The target is a pyridoxamine 5'-phosphate oxidase family protein from Nocardia.

Target sequence: MGKRVVGTGSESSGDPRALSLVAALELLGYASAGRLIYIRHALPTLHPAGHLLEGGDLIVFLAATASLGPQRQVVSYQADPLDPATGLRWCVLVTGISNEITDPAEQRHYRTVMPLVAGARPRLLRIHPELAERIADLDGVNER

Starting binder sequence: MSKKEKKKHYKKMMKMIKKLYESKKPKKSLKKVKKLIKELENDPDVRNIFTDEDWYEILIVLKMLALQLKYEIEEE

The two are predicted to dock like this:
């Protein structure tokens, strides 16, 4: 059985690639890093990133030098968690509207709980996921 | 089909996506984006003109653009 992931809004979930948002976020909890995919100047840009889960939201942290698009841009986040129940590695993609976290108290909180990997003062992005997909397991992708 | 020919098709698709993103007609653009997504997911003749990596990137970008356009329509 192939691993396929599709998040398709309110449409029927008969698609074998369908993945609920709850399942996608649970899987993302087994990883701490991935990549942010966003559009800048009408072109796709990929940026290495780490993440944390906050309720139904994804908190993404990026290097201070990251060149993000406009506020309230729809973005995607991709990671390759290892599902401990099955031992299988997934490629999970979530898509939703994003907002940079600018409140100083929130910034201090998330910077305290993040790994010490991003150097000083990472940029923080909150993603509200609306779509989720499982992507087929590809050999080259899993090494990252 | 050769890698060079597939890359030509990728560049053509990305140029089309750029025009859809820059368009000031979000309802018309969303209709076109949804059609492209359906073709890429369901038509093997369309799917096979791209490498796996390019196909994935195009689909991700189109789905992001579709959701972005939906929000723009709702704000108007």
């Amino acid at each position: 059985m192939g691993k396929r992931v599709v998040g398709t809004g309110s449409e029927s979930s008969g698609d074998p690639r369908a993945l609920s948002l709850v399942a996608a976020l649970e899987l993302l909890g087994y990883a701490s890093a991935g990549r942010l995919i966003y559009i800048r100047h009408a072109l796709p840009t990929l940026h290495p990133a780490g993440h944390l889960l906050e309720g139904g939201d994804l908190i993404v942290f990026l290097a201070a030098t990251a060149s993000l698009g406009p506020q309230r841009q729809v973005v995607s986040y991709q990671a390759d968690p290892l599902d401990p129940a099955t031992g299988l590695r997934w490629c999970v993609l979530v898509t939703g509207i994003s907002n940079e976290i600018t409140d100083p108290a929130e910034q201090r909180h998330y910077r305290t709980v993040m790994p010490l990997v991003a150097g000083a003062r990472p940029r923080l992005l909150r993603i509200h996921p609306e779509l989720a997909e499982r992507i087929a397991d590809l050999d080259g992708v899993n090494e990252r | 089909m050769s890698k060079k020919e597939k890359k030509k098709h990728y560049k053509k698709m990305m140029k089309m996506i750029k025009k859809l993103y820059e368009s000031k007609k979000p309802k018309k653009s969303l209709k076109k984006v949804k059609k492209l997504i359906k073709e890429l997911e369901n038509d093997p003749d369309v799917r096979n003109i791209f490498t796996d990596e390019d196909w994935y990137e195009i689909l991700i970008v189109l789905k992001m653009l579709a959701l972005q356009l939906k929000y723009e329509i709702e704000e108007e």

All structures and changes in binding described here are computed predictions, not laboratory measurements.

What happens when the starting binder takes K to H at position 6 and I to T at position 60? K6 has no lasting contact with the target, while I60, on helix 4, rests against target I37 and L93.

Prediction: The mutant comes out about level, so the start remains the running best. H6 makes no stable contact either, and the smaller T60 only grazes target S76 and L93. Binder L67 gains target T95 while binder E41 loses its salt bridge to target R17, so gains and losses may cancel.

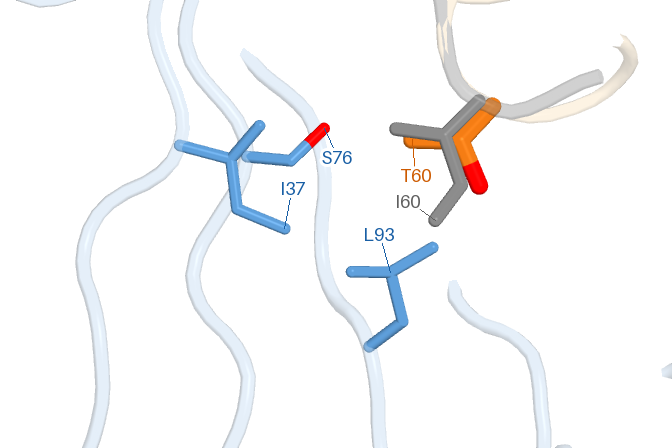
I to T at position 60, with the old side chain gray, the new one orange, and target I37, S76 and L93 blue. These views use one predicted model apiece and draw its polar contacts as dashes; the text follows the consensus of the predictions, so the two can differ.

How does the binder fare with Y to K at position 21 and L to A at position 67? Y21, on helix 1, lies against target I39 and A42, and L67, on helix 4, against target V74 and E130.

Prediction: It is predicted to bind far worse. The mutant cannot be placed reliably on the target, so its contacts are unknown. Both substitutions remove hydrophobic surface, and either could be responsible.

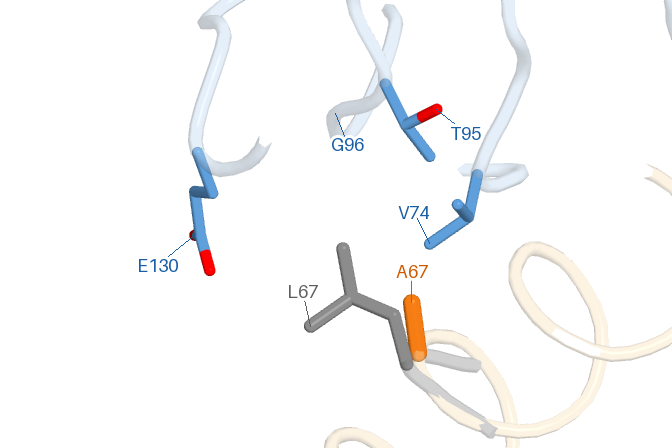
L to A at position 67, overlaid on the earlier pose, with target V74, T95, G96 and E130.

What does M to Y at position 64 do? This helix 4 methionine nestles against two target strands, touching I37, Y38, I39, V74, V75 and S76.

Prediction: The substitution is expected to hurt badly. Y64 keeps most of those neighbors and hydrogen-bonds to the backbone of target I39 and V74, but the binder shifts. New contacts form, while binder M14, Y56 and I60 lose their packing against target P44, I135 and L93, respectively. The rigid ring probably cannot fit where flexible methionine does.

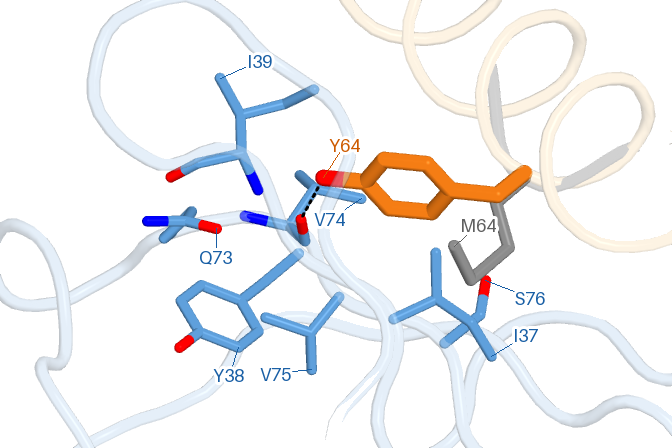
M to Y at position 64, the old binder overlaid on the new pose, with target I37 to I39 and Q73 to S76.

What follows from E to F at position 22 with L to Y at position 67? E22, on helix 1, only brushes target A42, and L67 meets target V74 and E130.

Prediction: This mutant comes out far behind in the prediction, with no dependable bound arrangement. Tyrosine may be too bulky at 67, though its effect cannot be separated from that of F22.

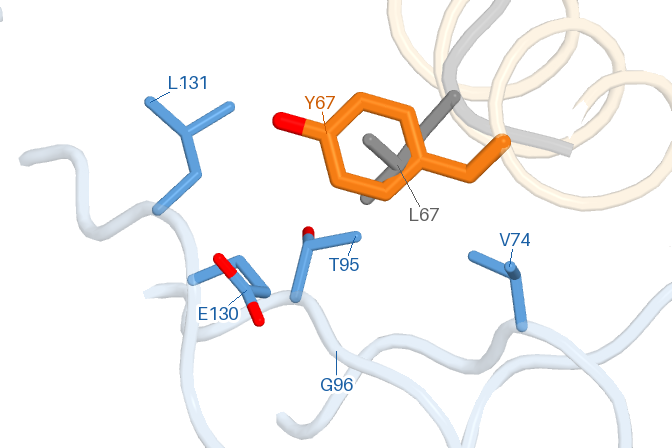
L to Y at position 67, with target V74, T95, G96, E130 and L131.

What about Y to F at position 21 and Y to R at position 71? Y21 touches target I39 and A42. Y71, on helix 4, covers target V74 and I97 and hydrogen-bonds to E130.

Prediction: The predicted effect is strongly negative. F21 retains only I39. R71 keeps I97 and forms a salt bridge with E130 but leaves V74, and binder Q68 loses its hydrogen bond to the V74 backbone. A charge pair may be a poor substitute for the ring's packing, although both positions change together.

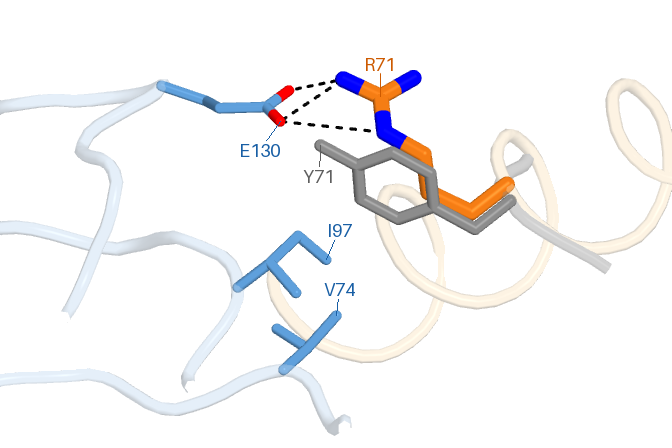
Y to R at position 71, with target V74, I97 and E130.

What is the effect of Y to N at position 56 and L to M at position 67? Y56, on helix 4, leans on target I135 and hydrogen-bonds to the backbone of A136. L67 touches target V74 and E130.

Prediction: The mutant is predicted to bind better and becomes the running best, carrying both substitutions forward. N56 only skims the target. M67 keeps leucine's partners and adds target T95 and G96, while binder K63 gains target L131. Methionine's longer, flexible chain plausibly fits the strand surface better, but N56 may also contribute.

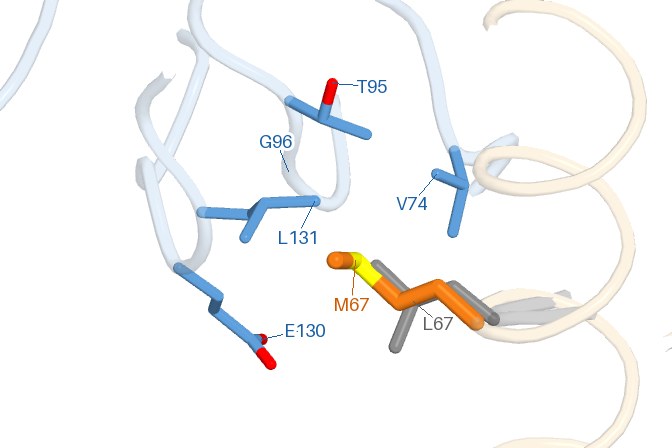
L to M at position 67, with target V74, T95, G96, E130 and L131.

How does this running best respond to L to S at position 69? L69 sits on helix 4 without a persistent target contact.

Prediction: Predicted binding is essentially unchanged, and the substitution is not kept. S69 does not engage the target either, which probably explains why a polar side chain is tolerated.

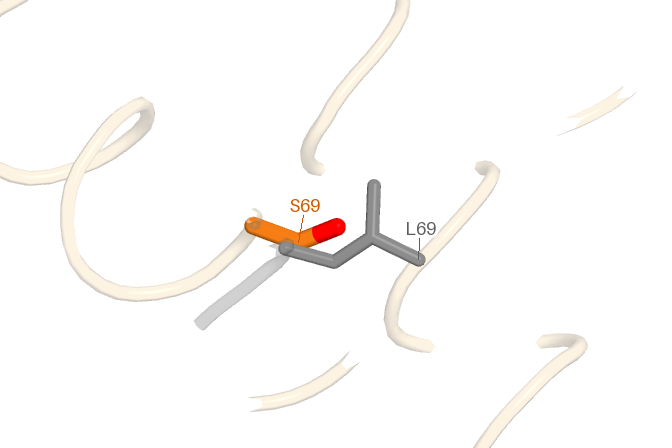
L to S at position 69, with no target residue near enough to draw.

What comes of E to V at position 53? E53, early in helix 4, lightly touches target L138 and V141.

Prediction: The predicted effect is neutral, and the running best stands. V53 just reaches target G140, V141 and R144, apparently too loosely for added hydrophobicity to matter.

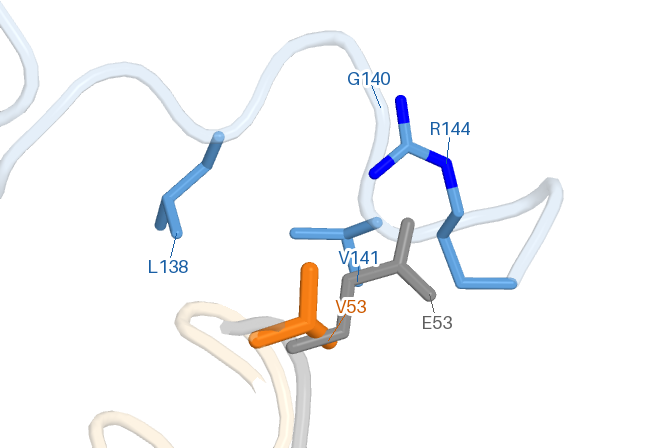
E to V at position 53, with target L138, G140, V141 and R144.

What if helix 4 takes L to F at position 59 and V to A at position 61? L59 grazes target R17, and V61 sits against target I39 and P44.

Prediction: The pair is expected to hurt a great deal. F59 makes only glancing contact with target E133, as does A61 with P44, and binder K63 stops packing against E133. Alanine may leave a hydrophobic gap, or phenylalanine may disturb its neighbors.

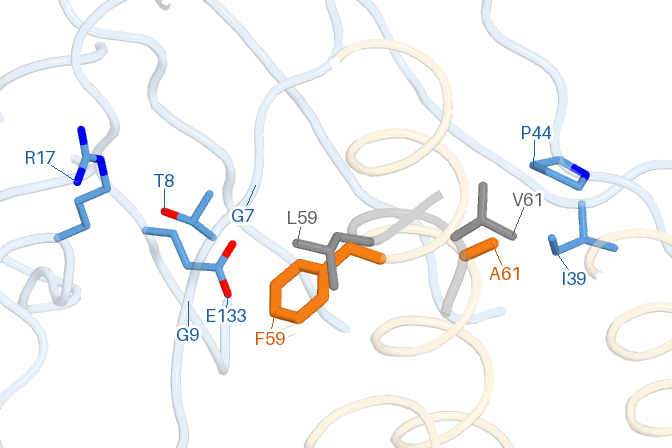
V to A at position 61 and L to F at position 59, with target residues including R17, I39, P44 and E133.

How do K to V at position 18 and L to K at position 59 compare with the running best? K18, on helix 1, contacts target A42, and L59 lies at the edge of target R17.

Prediction: The mutant comes out behind in the prediction. V18 still touches A42, but K59 brings a positive charge close to R17. Repulsion is a likely cause, though neither substitution is tested alone.

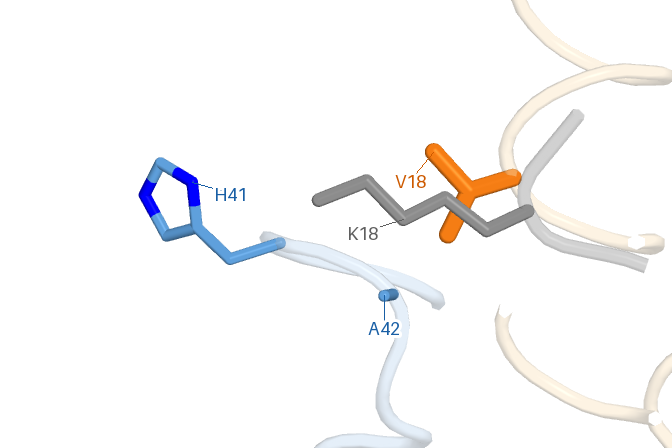
K to V at position 18, with target H41 and A42.

What happens with M to Q at position 67 and Y to L at position 71? M67 spans target V74, T95, G96 and E130. Y71 touches target V74, I97 and E130, hydrogen-bonding to the last.

Prediction: This mutant is predicted to bind much worse. Q67 holds only V74, L71 meets target R72 and I97 without the hydrogen bond, and binder I60 loses target I37. The polar glutamine and shorter leucine seem to cover this patch poorly.

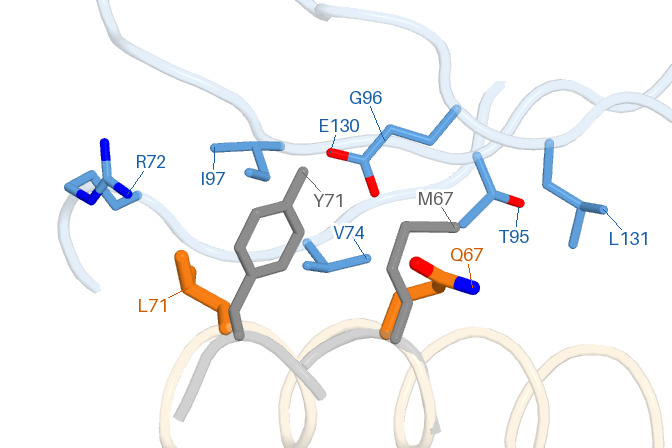
M to Q at position 67 and Y to L at position 71, with target residues including R72, V74, I97 and E130.

What does I to T at position 60 do alone, with N56 and M67 in place? I60 rests on target I37 and L93.

Prediction: It comes out ahead in the prediction, and T60 joins the running best. Threonine keeps L93 and hydrogen-bonds to target R17. The backbone of binder N56 also bonds to R17, while binder D52 and W55 gain target L138 and P16, respectively. The hydroxyl probably helps secure the R17 loop. The same substitution gave no gain alongside H6 in the starting binder, suggesting that its value depends on its neighbors.

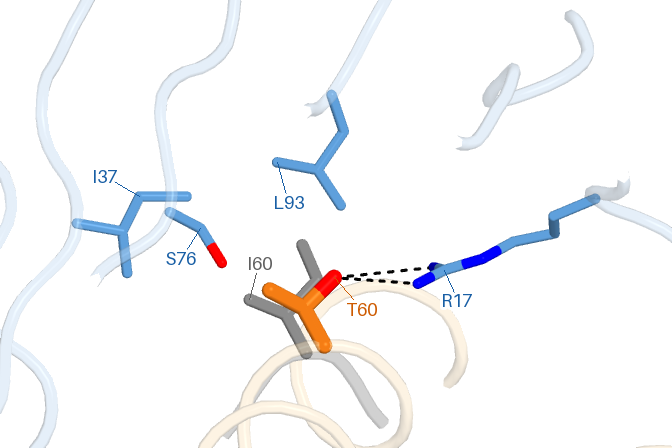
I to T at position 60, with target R17, I37, S76 and L93.

What results from L to K at position 59 and M to E at position 67? L59 now lies against target R17, and M67 against target V74, T95, G96 and E130.

Prediction: The predicted effect is severely negative, and no trustworthy placement emerges. Each substitution would put like charges together, K59 near R17 and E67 near E130, so repulsion is a reasonable inference.

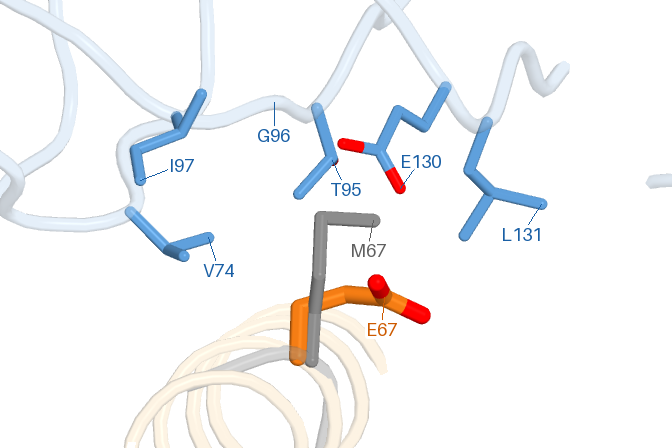
M to E at position 67, overlaid on the earlier pose, with target residues including V74, T95, G96 and E130.

How does helix 1 respond to K to R at position 18 and Y to F at position 21? Both original residues touch target A42, and Y21 also touches target I39.

Prediction: The mutant is predicted to bind about equally well and is not carried forward. R18 keeps A42, and F21 keeps only I39. The hydroxyl at 21 appears dispensable, which points to R71 as the likelier problem in the earlier pairing with F21.

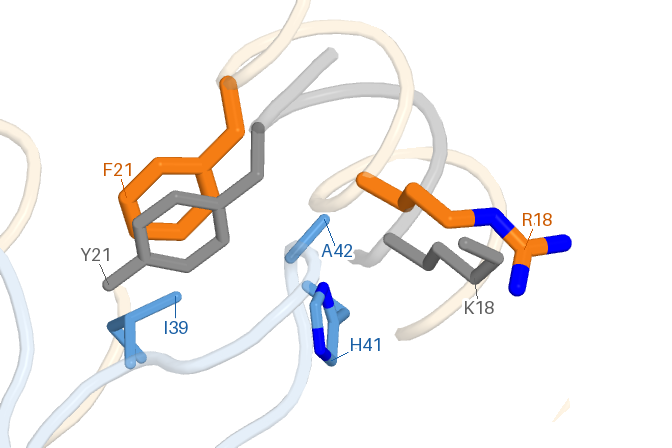
Y to F at position 21 and K to R at position 18, with target I39, H41 and A42.

What about P to W at position 26? This helix 2 proline has no sustained contact with the target.

Prediction: It is expected to make little difference, and proline stays. W26 also makes no lasting contact, probably lying outside the interface. Binder Q68 gains a hydrogen bond to the backbone of target R72 without evident benefit.

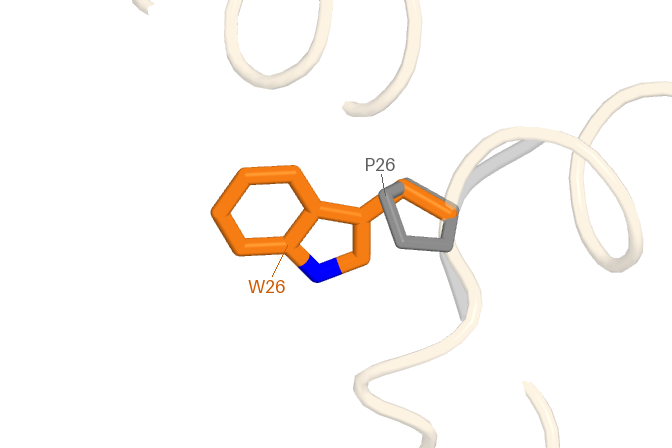
P to W at position 26, with no target residue near enough to draw.

What do Y to F at position 21 and E to K at position 22 do together? Y21 contacts target I39 and A42, and E22 now rests on A42 too.

Prediction: The mutant comes out roughly even, leaving the running best unchanged. F21 holds I39, K22 loses steady contact, and the salt bridge from binder E75 to target R72 disappears. These peripheral contacts seem to contribute little.

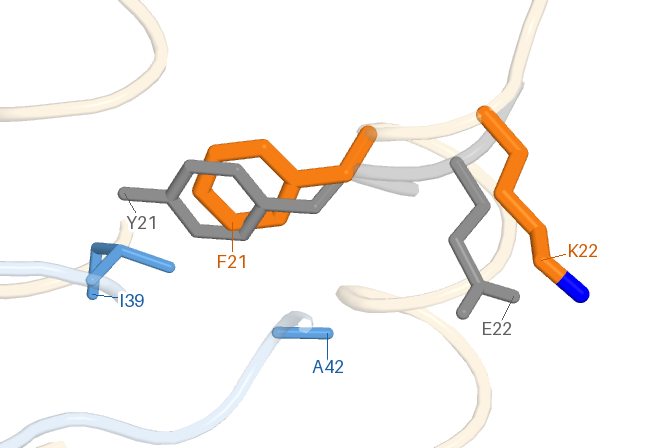
Y to F at position 21 and E to K at position 22, with target I39 and A42.

The best design overall is predicted to bind far better than the start. It carries Y to N at position 56, I to T at position 60 and L to M at position 67.

Final binder sequence: MSKKEKKKHYKKMMKMIKKLYESKKPKKSLKKVKKLIKELENDPDVRNIFTDEDWNEILTVLKMLAMQLKYEIEEE

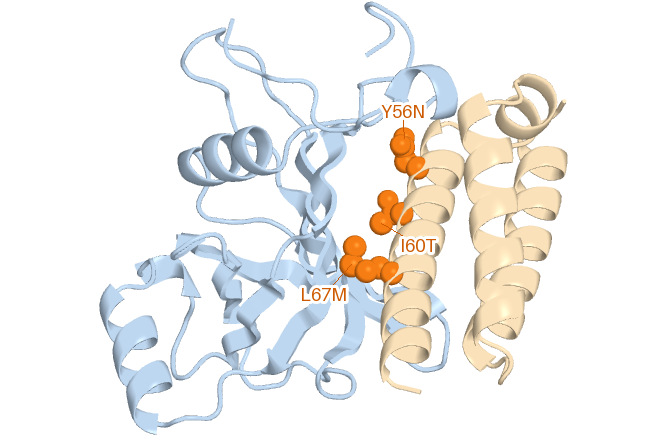
The final complex, with the target pale blue, the binder pale orange and the side chains that differ from the start as orange spheres.

The predictions favor a binder that lays helix 4 across the target's strands with closely fitting, mostly hydrophobic side chains. Flexible methionine suits position 64, against target I37 to I39, V75 and S76, and position 67, against target V74, T95, G96 and E130. Tyrosine at 71 supplies both packing and a hydrogen bond to target E130, while binder Q68 bonds to the target's V74 backbone and binder K63 pairs with target D15 and E133. Around target R17, the favored combination is small hydrogen-bonding residues, asparagine at 56 and threonine at 60, with uncharged leucine at 59. Valine at 61 covers target P44, and either tyrosine or phenylalanine at 21 covers target I39.

The clearest thing the predictions disfavor is tyrosine at 64. On the less certain evidence of paired substitutions, they also argue against lysine at 21, lysine or phenylalanine at 59, alanine at 61, arginine or leucine at 71, and tiny, aromatic, polar or acidic side chains at 67. The substitutions tried at positions 6, 26, 53 and 69, which have little or no target contact, bring no predicted gain.